# Side-chain swaps in a minibinder against a NifU N-terminal domain

How does a small protein hold on to a surface that mixes exposed backbone, greasy side chains and charges of both signs? Backbone groups need hydrogen-bond partners, nonpolar groups favor burial, and charges are costly to take out of water. This was the problem posed by a site on the NIF system FeS cluster assembly NifU N-terminal domain-containing protein from unclassified Candidatus Rokubacteria.

Target sequence: MMREPDGVGEGEYPECMDLARVYLRVRRGRVVEARFQSYGCGPTIATSSAGTELITGAPLEELVELSSARVERAVGGLPEDRAHAAEVVSAAIRAAARDALGRMGRT

Starting binder, 84 residues: SKREILDILDEFEEEEDLSAEKFAELAEKLKSAGEVIVKRDGDIYIIKYKGKAMAFNVDEEPNPEDIEFGKKIIRRMKKFVKSQ

Predicted starting complex, target first:
Amino acid sequence: MMREPDGVGEGEYPECMDLARVYLRVRRGRVVEARFQSYGCGPTIATSSAGTELITGAPLEELVELSSARVERAVGGLPEDRAHAAEVVSAAIRAAARDALGRMGRT
Amino acid sequence: SKREILDILDEFEEEEDLSAEKFAELAEKLKSAGEVIVKRDGDIYIIKYKGKAMAFNVDEEPNPEDIEFGKKIIRRMKKFVKSQ
């Protein structure tokens, strides 16, 4: 949850019902704060936390193409049957970065 | 019990103005129902039931979109609880 976020994005993995929502606060084109809400298995929760830490300080344009592999490395690796956690979280981050860039273009 | 957990999750879903104080109250009810593990790490509540978990960054006052996504999460947990 974040009051007055600069960007918000969601990701889900319908087969597992996993969800993530990422909130960004942006200053001077960089993420200064990232928050999340998520549902899933333990790896999905851990990956959400590691992913929001990974992106803090990063430029928005770097995040619009953030790969699931980058997120997987940030959490210290995932078993193959838990790789969906990185997909869910990276999708949410990419969407949040696109949303933030879109909002900045409108002002 | 399963029924008690579901009743508490319904209460969470129905909250229109989920302050940090109200969230803490509802989370404590879930913990007291048994079979539910509640952890807090700074601003993050992690609520586990069997193999599934919900995680929420609690803030001063959530905006309506945050509440609606939180309800989506709670509905997913309710579906899982019912299947157990």

All structures and outcomes described here were predicted by computation, and none was tested in the laboratory.

In the starting complex, the binder's third strand paired with the target strand running through Phe36, Ser38 and Gly40. Its third helix lay across target Leu19, Arg21, Gln37 and Tyr39, while the loop joining strand to helix met the target's N-terminal tail. Each candidate was made from the running best and compared with it.

## Candidate 1: F56L

Binder Phe56, in the third strand, packed against target Gln37. The sequence containing F56L was predicted to bind about as tightly as the starting design, which remained the running best.

Leucine only grazed Gln37, and hydrogen bonds from binder Asn57 and Asp66 to the target's tail disappeared. The aromatic ring apparently contributed little at this stage.

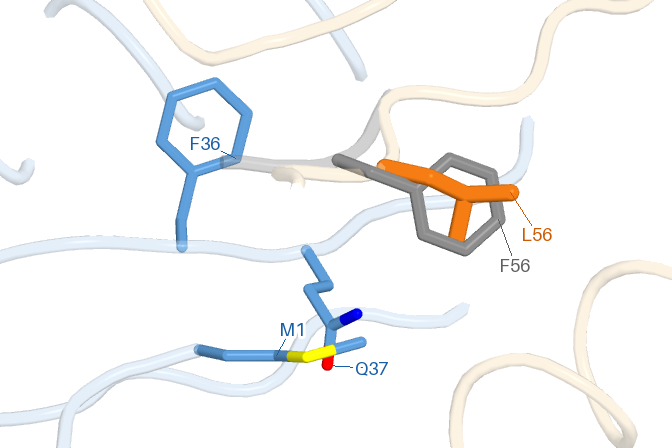
F56L near target Met1, Phe36 and Gln37, with the old side chain in gray, the new one in orange and target residues in blue. Only one of the repeated predictions is pictured each time, with dashes for its possible hydrogen bonds; the text follows the consensus of the predictions, so the two can differ.

## Candidate 2: A55L

Binder Ala55 touched target Phe36 and Ile45 and formed a backbone hydrogen bond with Ser38. Following A55L, the modelled complex showed essentially unchanged binding, and the swap was set aside.

Leucine kept the same partners, while binder Ile44 lost its packing against target Phe36. Strand pairing uses main-chain atoms, which may explain why a larger side chain was tolerated without adding anything.

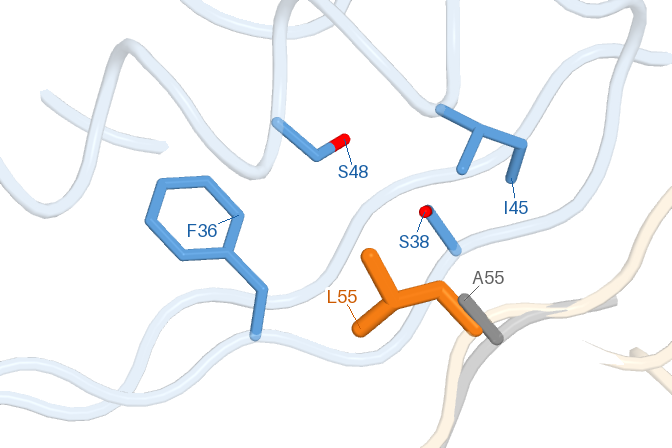
A55L beside target Phe36, Ser38, Ile45 and Ser48.

## Candidate 3: E65S

Binder Glu65, in the third helix, formed a salt bridge with target Arg21. In terms of predicted binding, E65S was neither a gain nor a loss, so glutamate stayed.

Serine hydrogen-bonded to the same arginine. In this setting, a neutral polar contact seemed able to stand in for the charge pair.

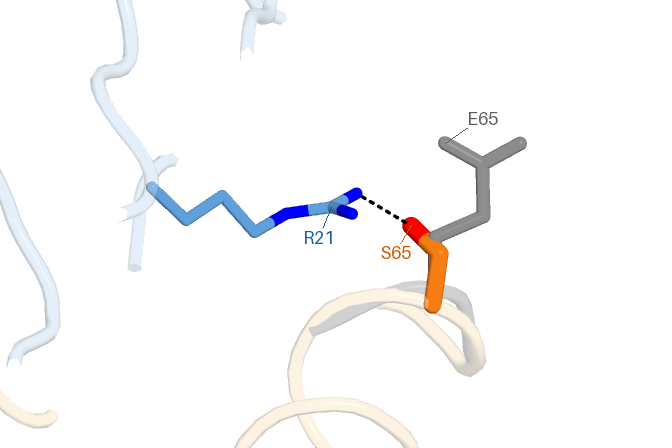
E65S beside target Arg21.

## Candidate 4: P62D

Binder Pro62, in the loop before the third helix, rested against target Met1. With P62D, computed binding stayed level with the running best, and proline was retained.

Aspartate made only glancing contact with target Arg3. Binder Phe23 reached target Met1 while binder Asp59 let go of the tail, so gains and losses may have cancelled.

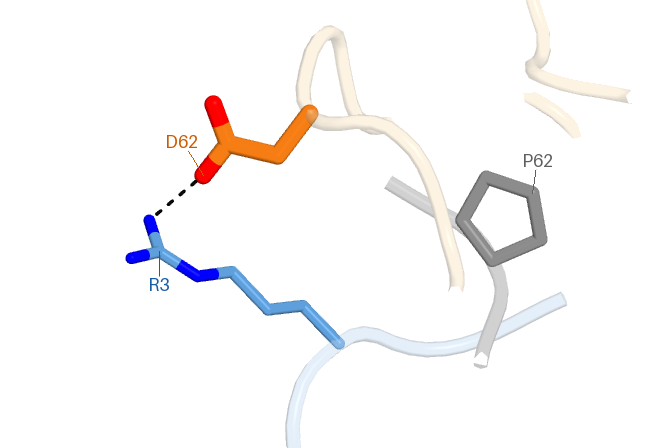
P62D near target Arg3, with the old binder laid onto the new pose.

## Candidate 5: K79L

Binder Lys79, late in the third helix, lay against target Met17. The K79L binder was predicted to bind more tightly and became the running best.

Leucine itself had no persistent target contact. Elsewhere, binder Phe23 met target Met1 and binder Lys52 hydrogen-bonded to the backbone of target Cys16, while binder Asp43 lost its salt bridge to target Arg35. These scattered changes did not clearly explain the gain.

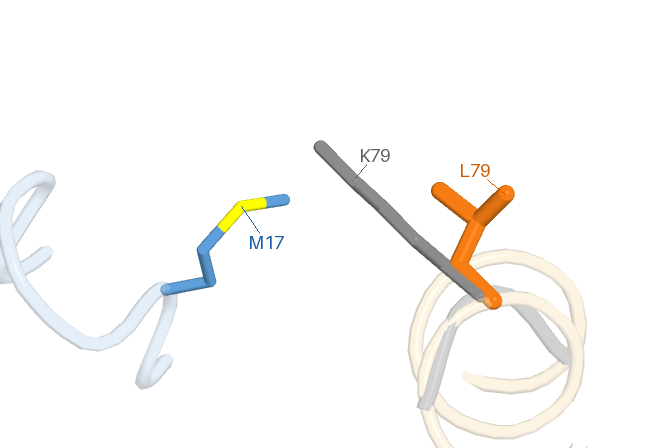
K79L near target Met17.

## Candidate 6: R76N

Binder Arg76, a helical turn earlier, formed a salt bridge with target Glu12, hydrogen-bonded to the Met17 backbone, and lay against Met17, Leu19 and Tyr39. The sequence containing R76N bound more tightly in the prediction, and the swap was carried forward with K79L.

Asparagine gave up target Glu12 and Leu19 but kept the other interactions and added a hydrogen bond from its backbone to Tyr39. Binder Leu79 now touched target Met17. A shorter side chain may have let this end of the helix settle more snugly, outweighing the lost salt bridge.

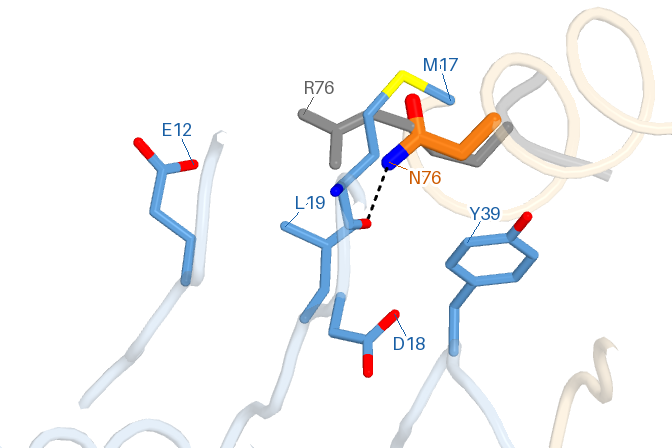
R76N among target Glu12, Met17, Asp18, Leu19 and Tyr39.

## Candidate 7: E65S

Binder Glu65 still paired with target Arg21 when serine was tried again, now alongside Leu79 and Asn76. Following E65S, the complex showed severely impaired predicted binding, and the swap was dropped.

Serine again hydrogen-bonded to Arg21, so the local contacts did not explain the different outcome. Perhaps this salt bridge mattered more once the one from binder Arg76 was gone. A swap tolerated in one sequence can be costly in a close relative.

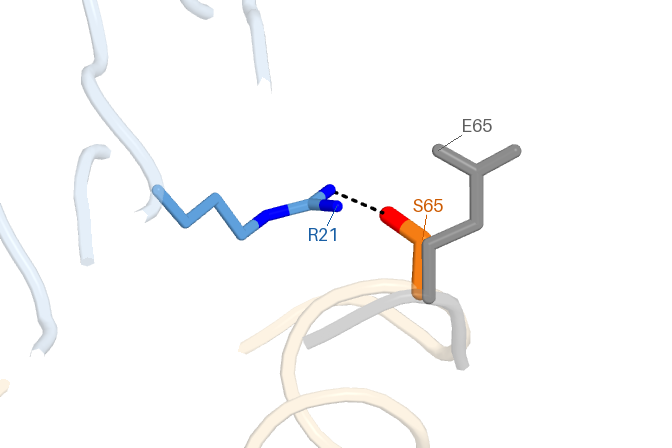
E65S and target Arg21.

## Candidate 8: E4K

Binder Glu4, in the first helix, had no lasting contact with the target. In terms of modelled binding, E4K was neither an advance nor a setback, and it was not kept.

Lysine also found no partner. The position was probably too remote for a charge reversal to matter.

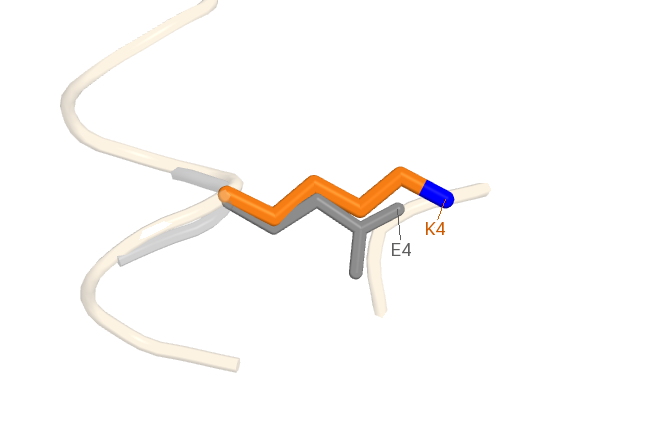
E4K, with no target residue close enough to be drawn.

## Candidate 9: N57D

Binder Asn57, at the end of the third strand, packed against target Met1 and hydrogen-bonded to its backbone. With N57D, predicted binding deteriorated sharply relative to the running best, so asparagine stayed.

Aspartate left Met1 for a salt bridge with target Arg35, and binder Glu60 also lost touch with Met1. Asparagine's amide can donate hydrogen bonds, whereas a carboxylate only accepts them. The new charge pair probably could not repay the loosened hold on the tail.

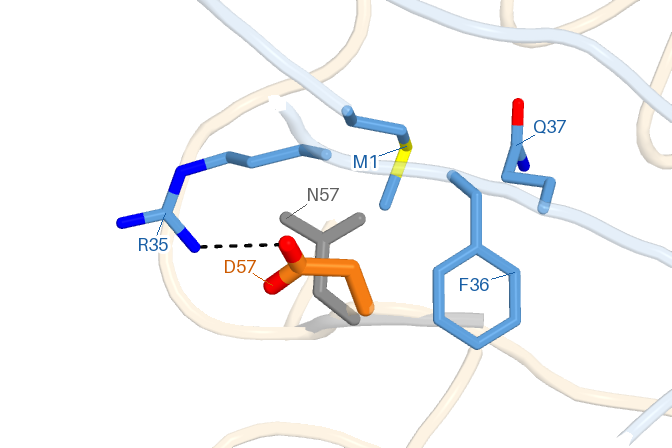
N57D among target Met1, Arg35, Phe36 and Gln37.

## Candidate 10: D66E and I73M

Both swaps lay in the third helix. Binder Asp66 touched target Met1, packed against and hydrogen-bonded to Tyr23, and formed a salt bridge with Arg21. Binder Ile73 rested on target Ser38 and Tyr39. The binder with D66E and I73M was expected to bind more tightly and became the running best.

Glu66 gave up the salt bridge and the Tyr23 hydrogen bond, but packed against target Met1, Met2 and Tyr23. It also hydrogen-bonded to the Met2 backbone and, through its own backbone, to Gln37. Binder Met73 spread across target Gln37, Ser38 and Tyr39. Longer reach plausibly helped, although neither swap was tested alone and the credit could not be divided.

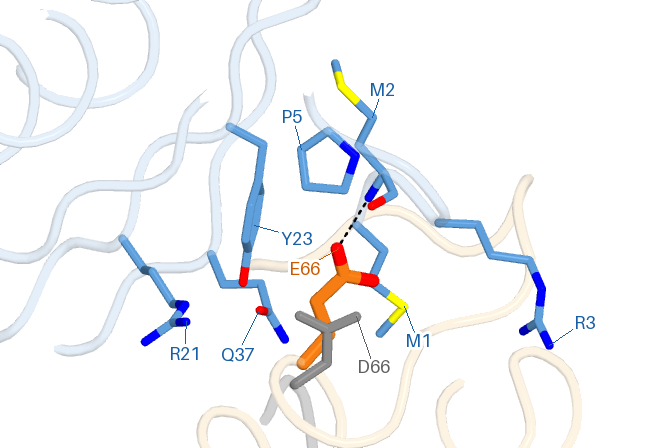
D66E among target Met1, Met2, Arg21, Tyr23 and Gln37.

## Candidate 11: E60R

Binder Glu60, in the loop, lay against target Met2 and Arg3, hydrogen-bonded to the Arg3 backbone and formed a salt bridge with Arg35. The sequence containing E60R was predicted to bind far more loosely and was discarded.

Arginine kept the Met2 contact and paired with target Glu33, but it sat close to target Arg25 and Arg35. Repulsion between like charges, together with the lost hold on Arg3, probably outweighed the new salt bridge.

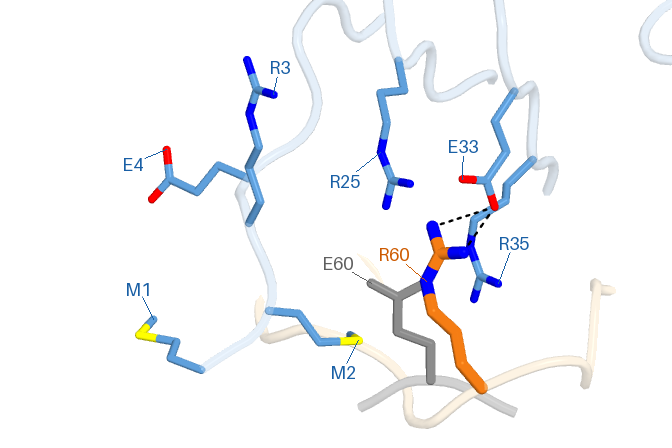
E60R among target Met2, Arg3, Arg25, Glu33 and Arg35.

## Candidate 12: M73N

Binder Met73 covered target Gln37, Ser38 and Tyr39. Following M73N, the modelled complex showed much weaker binding, and methionine was retained.

Asparagine reached only Tyr39. Isoleucine and methionine had both covered more of the strand, suggesting that this position needed nonpolar bulk. A short amide offers less packing surface and is costly to pull from water without a hydrogen-bond partner.

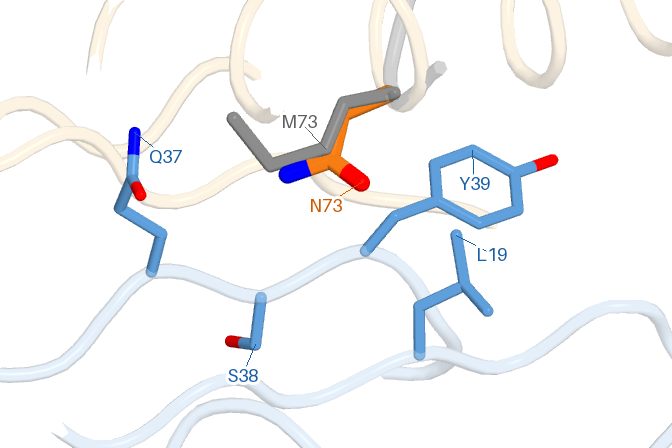
M73N beside target Leu19, Gln37, Ser38 and Tyr39.

## Candidate 13: E65D and G70A

In the third helix, binder Glu65 paired with target Arg21, and binder Gly70 just brushed target Gln37. In terms of predicted binding, E65D with G70A was a large step backward, and neither was kept.

Asp65 hydrogen-bonded to Arg21 through its backbone but made no salt bridge, while Ala70 still only brushed Gln37. Binder Glu60 also lost its salt bridge to target Arg35. Aspartate may have been too short, in keeping with the cost of serine in candidate 7, but the added methyl group at position 70 could also have contributed.

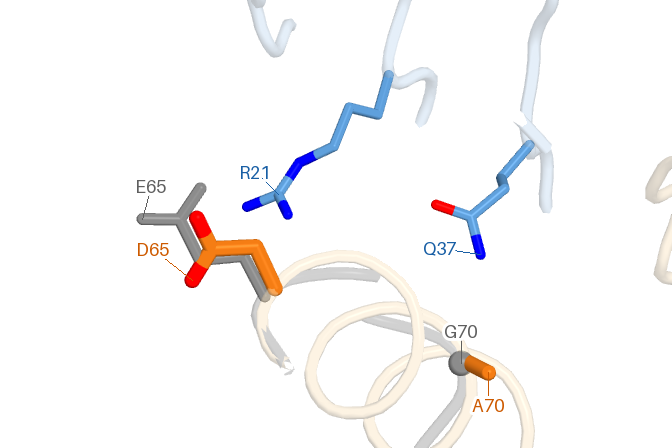
E65D and G70A near target Arg21 and Gln37.

## Candidate 14: N57D and E60S

Binder Asn57 held target Met1, while binder Glu60 engaged target Met2, Arg3 and Arg35. With N57D and E60S, computed binding fell far below that of the running best, and both were rejected.

Asp57 again turned to Arg35, and Ser60 scarcely reached Arg3. Binder Phe23 and Phe56 lost target Met1 as well, pointing to a weakened grip on the tail. Because N57D had already been damaging alone, the separate cost of E60S remained unknown.

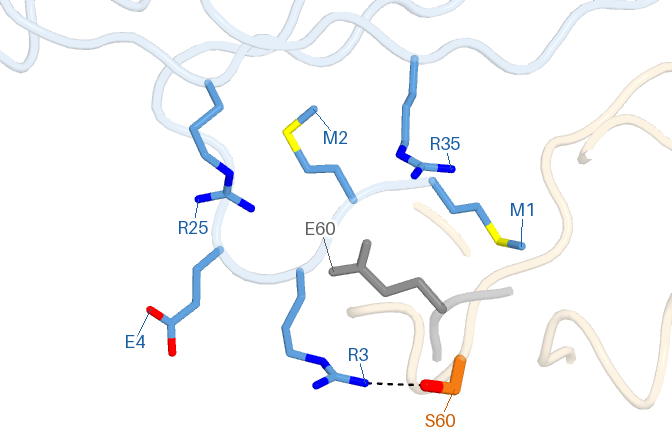
E60S near target Met1, Met2, Arg3, Arg25 and Arg35.

## Candidate 15: G51N

Binder Gly51, in the loop before the third strand, skimmed target Gly40, Cys41 and Gly42. The G51N binder was predicted to be on par with the running best, so glycine stayed.

Asparagine made the same faint contacts. This edge of the interface seemed to have room for the side chain but no useful partner for it.

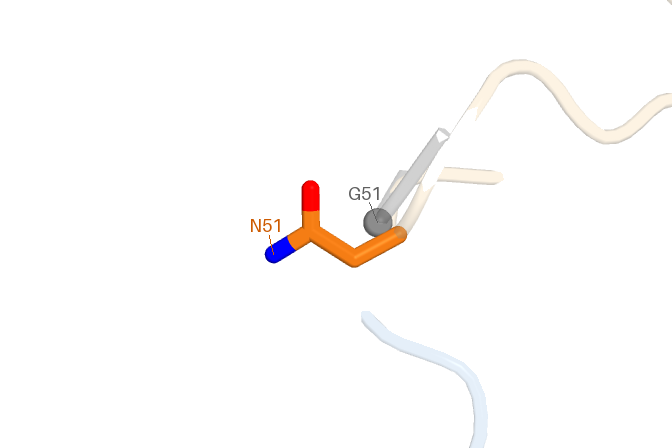
G51N, with no target residue near enough to be drawn.

## Candidate 16: E66F and G70N

Binder Glu66 packed against target Met1, Met2 and Tyr23 and hydrogen-bonded to Met2 and Gln37, while binder Gly70 lightly touched Gln37. The sequence containing E66F and G70N bound far more loosely in the prediction and was not carried forward.

Phe66 retained only the hydrogen bond from its backbone to Gln37. Asn70 also bonded to Gln37, but binder Phe23, Phe56 and Asn57 lost interactions with target Met1. A rigid ring cannot reproduce glutamate's hydrogen bonding, which may have released the tail, although the effect of G70N could not be separated.

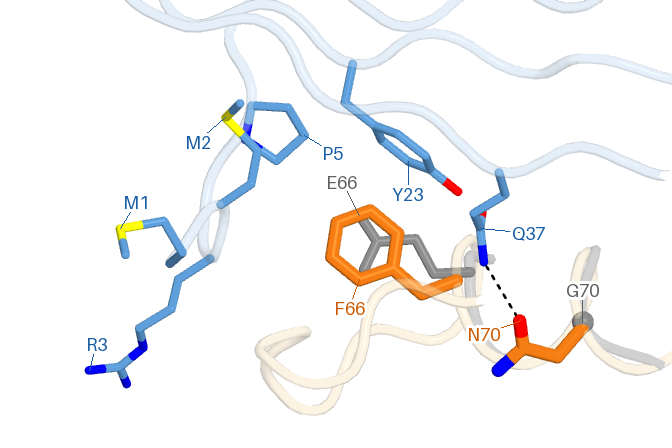
E66F and G70N among target Met1, Met2, Tyr23 and Gln37.

## The final design: D66E, I73M, R76N and K79L

Candidate 10 was the overall best, with predicted binding far stronger than that of the starting design and a confidently modelled interface. All four retained swaps lay in the third helix.

Final sequence: SKREILDILDEFEEEEDLSAEKFAELAEKLKSAGEVIVKRDGDIYIIKYKGKAMAFNVDEEPNPEEIEFGKKMIRNMKLFVKSQ

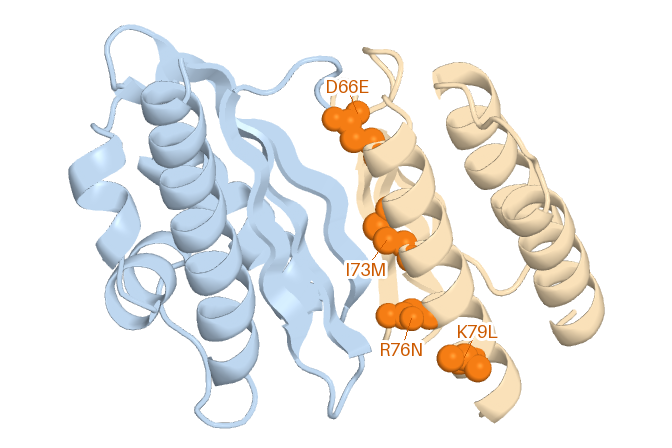
The whole final complex, with the target in pale blue, the binder in pale orange and side chains that differ from the start as orange spheres.

## What this target wants from a binder

The predictions favored a binder that paired a strand with the target's sheet and laid a helix across its face. Binder Ala53 and Ala55 supplied backbone hydrogen bonds to target Gly40 and Ser38. Binder Phe69, Met73 and Met77 covered the surface around target Leu19, Gln37 and Tyr39, although of these three only position 73 was varied. Near target Met17, the favored combination was a compact hydrogen-bonding residue at binder position 76 and leucine at 79.

The predictions also favored a close hold on the target's tail and acidic partners for its arginines. That meant a neutral amide at binder position 57 for target Met1, glutamate at 60 for target Arg3 and Arg35, and glutamate at 65 for target Arg21. Glutamate at 66, introduced together with Met73, extended the contact with the tail.

In the improved designs, the predictions disfavored aspartate at binder position 57, positive charge at 60, and a short polar side chain at 65 or 73, as well as phenylalanine at 66 combined with asparagine at 70. A new salt bridge was a poor guide by itself, since those gained at the expense of tail contacts came with much weaker predicted binding.